# Fitting a minibinder to a TfoX/Sxy protein

How does a small helical protein grip a surface where oily side chains sit among charges? The target here was a TfoX/Sxy family protein from Pseudomonadota, possibly a single domain of it. Its site mixed flexible methionines, aromatic rings and glycines with lysines and arginines, so a binder had to cover nonpolar surface without stranding polar groups away from water.

The target sequence: MRSALASRKGIVEKKMFGGYCWMLNGNMLCGVEVGRFMFRVGPTLEPAALARPGASPMDITGRPMRGFVWVSAPNALGADLDRWIDLASEYVGALPSK

The starting binder, 85 residues long: MSEIEESALQQLEIIEKLSPKSRKEVFEVMNDLLKQNPKIASLSVDESTSPKEIKDILVAIKKAMPKVRMTLGVFIFAKYEKDNQ

Every structure and every effect on binding that follows came from computation, and none was measured.

At the start, the binder's helix 4 lay across the target's strands and loops, helix 2 met the target loop carrying Ile60, Thr61 and Arg63, and helix 1 formed a salt bridge with target Lys15. Each candidate was a single swap made on the running best.

## Helices 2 and 4

The V29H candidate was predicted to associate less readily than the starting design, which remained the running best. Like valine, histidine at this helix 2 position rested against target Ile60 and Arg63. Elsewhere, new contacts reached target Arg36 and Met16, but binder Thr71 left target Met65 and binder Leu72 left target Ile60. The larger, more polar ring may have unsettled the neighboring packing.

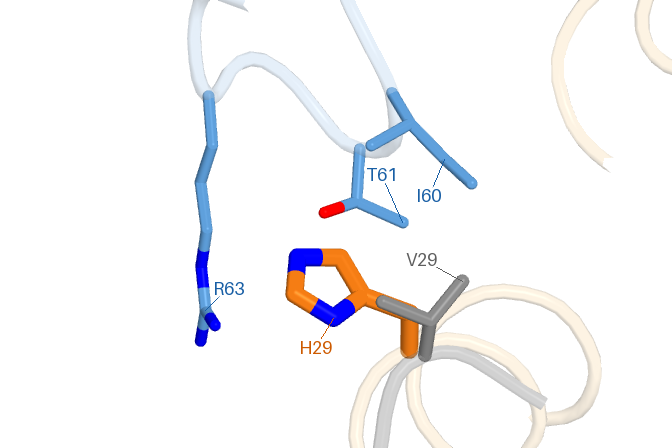
The V29H swap beside target Ile60, Thr61 and Arg63, with the old side chain gray, the new one orange and target residues blue. Throughout, dashed lines are the polar contacts of just the one model drawn; some don't hold up in repeat predictions, and the text doesn't count them.

For F77L, the computed verdict was an improved binder, and the swap was kept. On helix 4, phenylalanine had covered target Met23 and Met28; leucine held both and also reached target Lys14. Binder Glu81 gained packing against target Met28, while binder Met70 traded target Trp70 for Gly31. A smaller side chain perhaps let the helix settle more comfortably against the strands.

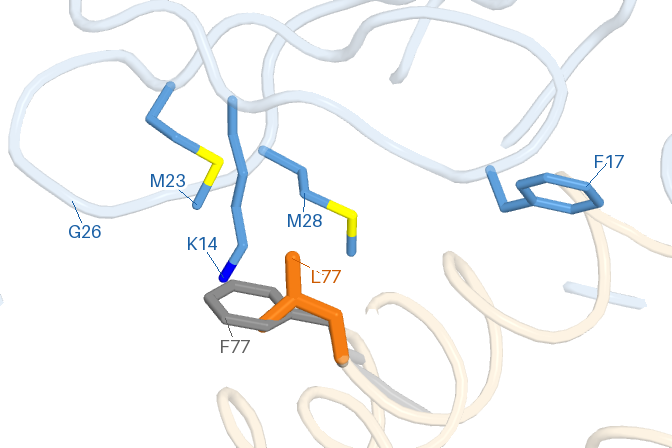
The F77L swap among target Lys14, Met23 and Met28.

Carrying L33K, the binder was predicted to bind far worse than the running best. Both side chains on helix 2 touched target Thr61, and binder Glu28 even gained a salt bridge to target Arg63, so the contacts did not explain the drop. A charge may have been costly where leucine had offered plain hydrocarbon.

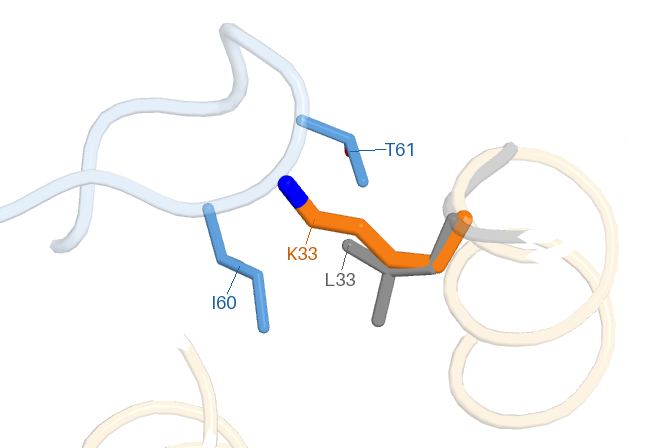
The L33K swap near target Ile60 and Thr61.

The M70F candidate was expected to bind more avidly, and became the running best. On helix 4, methionine had touched target Gly31, Val32 and Glu33. Phenylalanine preserved the backbone hydrogen bond to target Phe17 and, while giving up Val32, added the target's Met16, Gly18, Gly19, Tyr20, Met38 and Trp70. Glycines leave the backbone exposed, which plausibly offered a flat ring a close fit. Helix 2 also gained polar links to target Thr61 and Arg63.

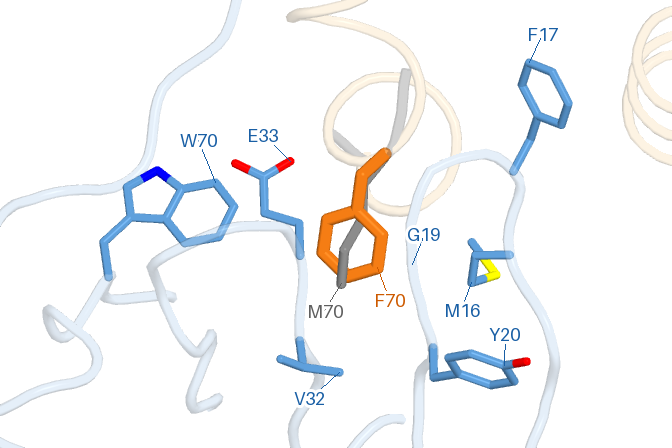
The M70F swap with target Met16, Phe17, Tyr20, Glu33 and Trp70.

With E28A, the modelled binder associated about as readily as the running best, and glutamate stayed. Alanine on helix 2 gave up the salt bridge to target Arg63 and only grazed that residue. The bridge apparently added little, perhaps because binder Asp32 already paired with the same arginine.

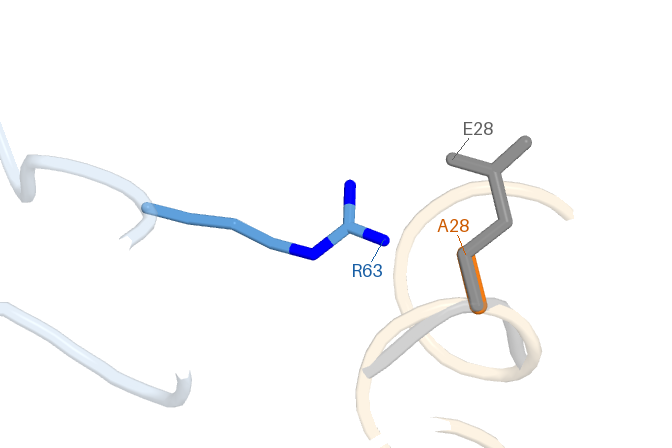
The E28A swap opposite target Arg63.

For L33M, the predicted verdict was an equivalent binder, so leucine remained. Methionine kept the contact with target Thr61 and extended to Ile60. Set beside lysine, this suggested that the position accepted a long, flexible side chain if it was nonpolar.

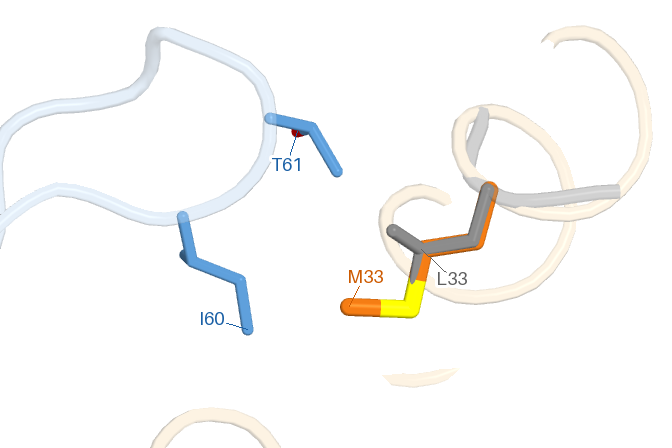
The L33M swap beside target Ile60 and Thr61.

Carrying E81F, the binder was computed to bind far worse than the running best. Near the end of helix 4, glutamate had formed a salt bridge with target Arg40, hydrogen-bonded to the backbone of target Met28, and nestled against that residue and Asn27. Phenylalanine exchanged all this for contact with target Met23, which binder Leu77 lost. The ring could replace neither polar bond, the likely reason for the penalty.

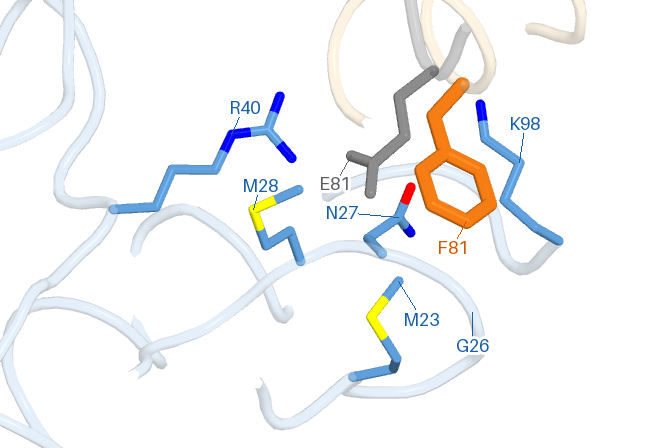
The E81F swap among target Met23, Asn27, Met28 and Arg40.

## Around the target's Phe17 and Ile60 loops

The K62Y candidate was predicted to bind more avidly than the running best, and was carried forward. On helix 3, lysine and tyrosine both lay against target Phe17, and no partners changed elsewhere. An aromatic ring may simply have been a better neighbor for phenylalanine than a flexible, charged chain, though the contacts alone could not establish that.

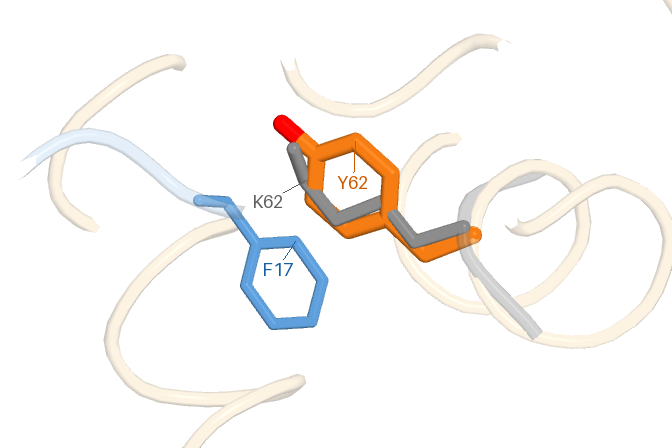
The K62Y swap next to target Phe17.

With L72F, the modelled binder associated less readily than the running best. Either residue on helix 4 met target Ile60, but the packing around target Phe17 shifted: binder Glu3, Ile4 and Tyr62 let go, while binder Gln11 and Phe70 moved in. The added bulk may have altered how the helices sat together.

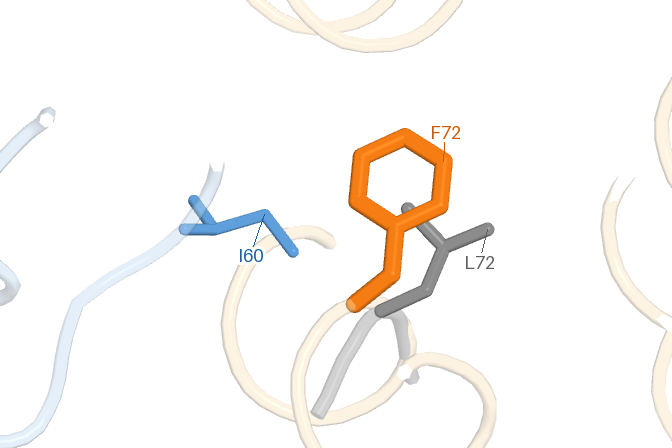
The L72F swap beside target Ile60.

For E28D, the computed verdict was no real change, and the swap was set aside. Aspartate retained the charge but, being shorter, lost the salt bridge to target Arg63. As with alanine, that bridge looked dispensable.

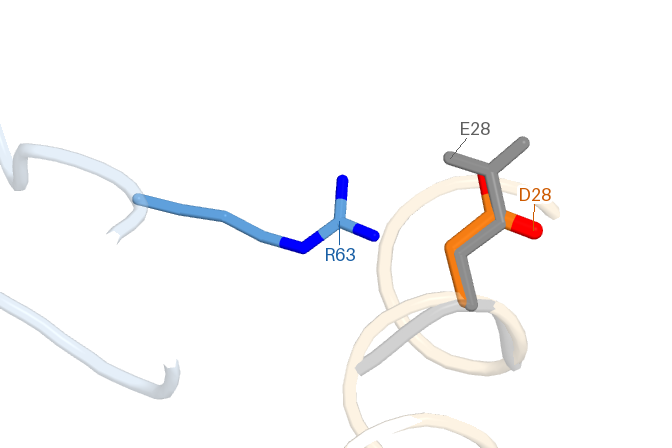
The E28D swap facing target Arg63.

## Helix 4 along the strands

Carrying F70M, a return to the original residue, the binder was predicted to bind far worse than the running best. Methionine touched target Val32, Glu33 and Trp70, but lost the ring's spread over the glycines and, this time, the backbone hydrogen bond to target Phe17. Binder Asp32 also lost its hydrogen bond to target Thr61, hinting that the ring helped seat distant parts of the interface.

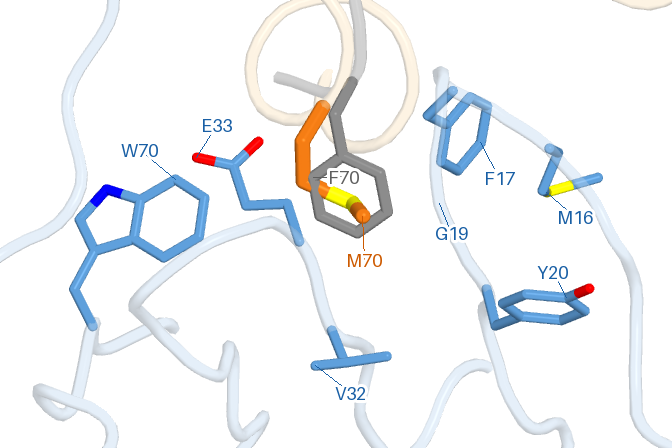
The F70M swap with target Phe17, Gly19, Val32, Glu33 and Trp70.

The V74Y candidate was expected to bind far less avidly than the running best. In the middle of helix 4, valine had fitted among target Met28, Met38, Met58, Met65 and Phe68. Tyrosine kept Met38 and Met58 but left the others for target Phe17 and Cys21, and binder Phe70 lost its backbone hydrogen bond. This greasy hollow was probably too small for a phenol ring.

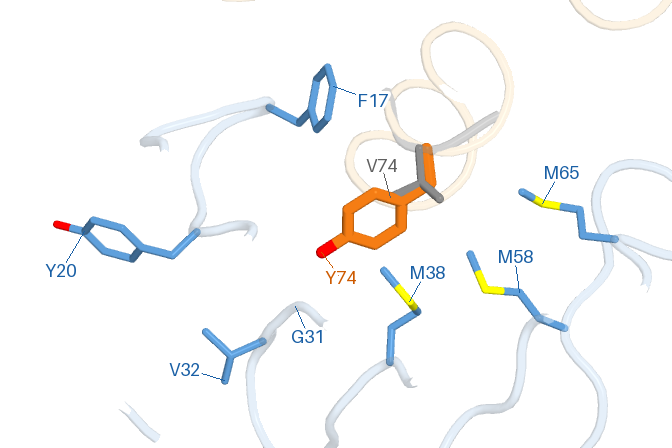
The V74Y swap among target Phe17, Met38, Met58 and Met65.

With F70N, the modelled binder associated far less readily than the running best. Asparagine made hydrogen bonds to target Glu33 and the backbone of target Val32, but surrendered most of the ring's packing and the bond to target Phe17. The new polar bonds, which must compete with water, seemed poor compensation.

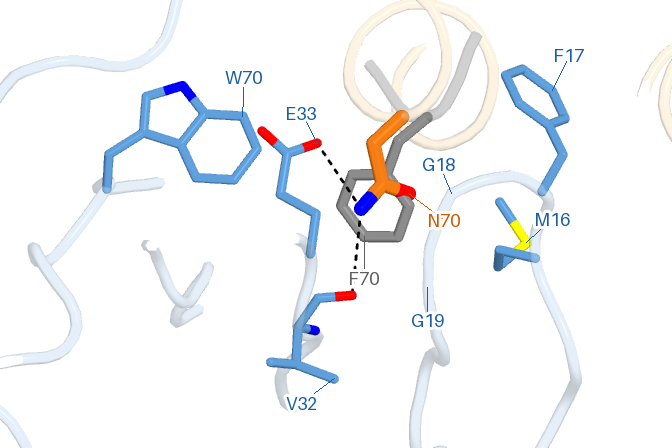
The F70N swap near target Phe17, Val32 and Glu33.

For L77Q, the predicted verdict was an equivalent binder, and leucine stayed. Glutamine kept target Met28, lost Met23, and hydrogen-bonded to target Lys14 where leucine had packed; binder Asn84 also reached target Lys98. Since glutamine matched leucine and leucine had beaten phenylalanine, size or shape seemed to matter more here than oiliness.

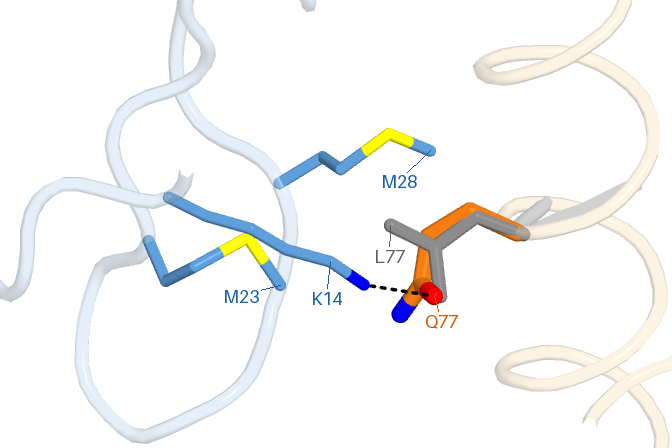
The L77Q swap with target Lys14, Met23 and Met28.

## The binder's tail and helix 1

Carrying Q85E, the binder was computed to bind much like the running best, which was retained. The terminal glutamine had only brushed target Arg40, Leu95 and Lys98. Glutamate merely skimmed Arg40, its new charge forming no salt bridge.

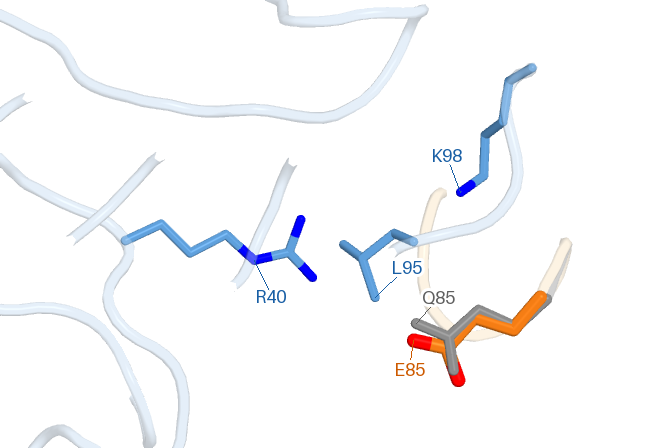
The Q85E swap near target Arg40, Leu95 and Lys98.

The Q85Y candidate was expected to bind less avidly than the running best. Where glutamine had scarcely engaged, tyrosine hydrogen-bonded to target Arg40 and leaned on target Leu95. Those additions left the decline unexplained, a reminder that extra contacts need not improve a design.

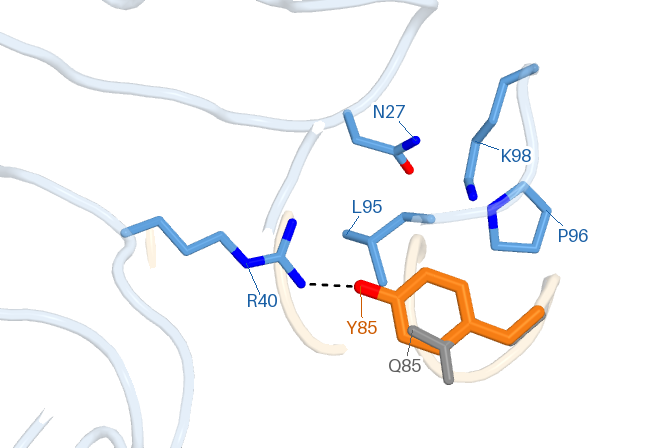
The Q85Y swap with target Asn27, Arg40, Leu95 and Lys98.

With S7Q, the modelled binder associated about as readily as the running best, so serine remained. On helix 1, both residues lay against target Phe17, and the longer polar chain found no new partner.

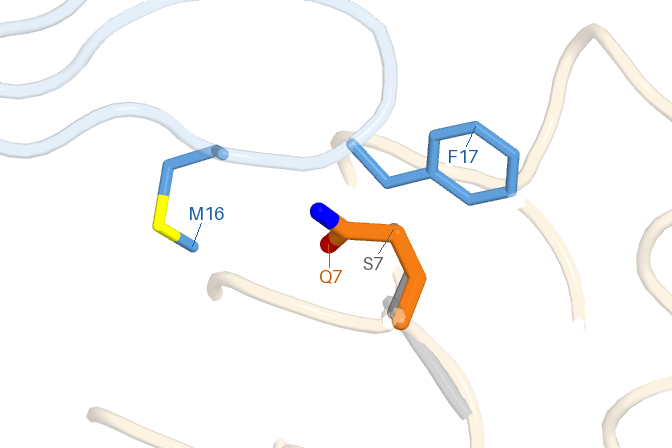
The S7Q swap beside target Met16 and Phe17.

## The early part of helix 4

For F70L, the computed verdict was a severely impaired binder. Leucine retained the backbone hydrogen bond to target Phe17 and contact with target Met16, Glu33 and Trp70, but missed the target's glycines, Tyr20 and Met38. Helix 2 also lost polar links to target Thr61 and Arg63. An oily side chain plus the backbone bond was apparently insufficient, pointing again to the ring's broad face.

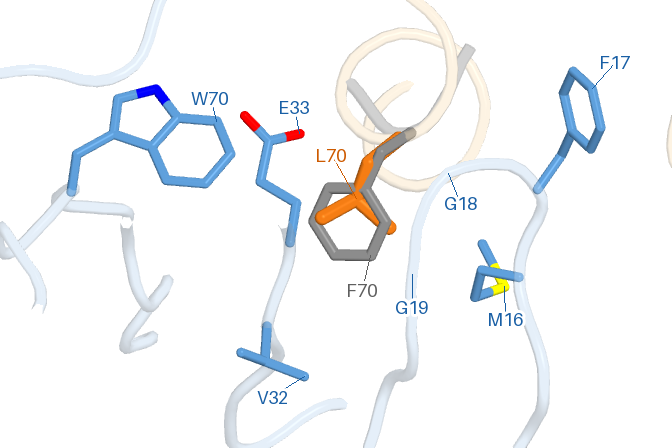
The F70L swap among target Met16, Phe17, Gly18, Gly19, Glu33 and Trp70.

Carrying L72R, the binder was predicted to bind far worse than the running best. Arginine still touched target Ile60, but binder Glu3, Ile4 and Ser7 came away from target Phe17 as binder Gln11 and Phe70 met it. This resembled the shift seen with L72F, and placing a charge beside isoleucine may have deepened the cost.

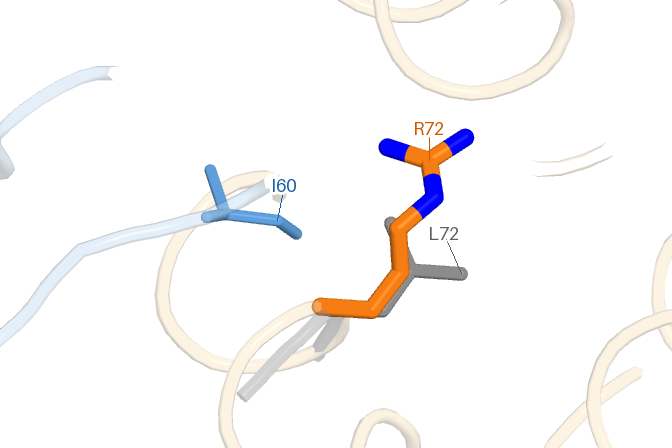
The L72R swap next to target Ile60.

## The whole interface

The best design overall was K62Y+M70F+F77L. It was predicted to bind far better than the start, and its interface was modelled with confidence.

Its sequence: MSEIEESALQQLEIIEKLSPKSRKEVFEVMNDLLKQNPKIASLSVDESTSPKEIKDILVAIYKAMPKVRFTLGVFILAKYEKDNQ

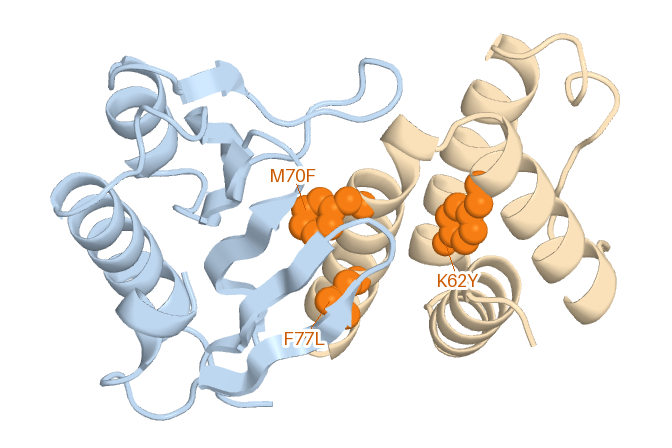
The whole final complex, with the target pale blue, the binder pale orange and the K62Y+M70F+F77L side chains as orange spheres.

So what did this target want? The predictions favored an interface carried by the binder's helix 4. That meant a flat aromatic ring at position 70 against the target's glycine-rich surface, compact valine at 74 among the methionines, and glutamate at 81 to engage target Arg40 and the Met28 backbone. Around these, they favored leucine at binder position 72, leucine or glutamine at 77, leucine or methionine at 33, and tyrosine at 62 beside target Phe17. Binder positions 7 and 28 tolerated the swaps tried.

The predictions argued against positive charge at binder positions 33 and 72, against rings at 29, 72, 74, 77, 81 and 85, and against trading the ring at 70 for methionine, leucine or asparagine. They favored aromatic bulk at 62 and 70, with leaner side chains along the rest of helix 4.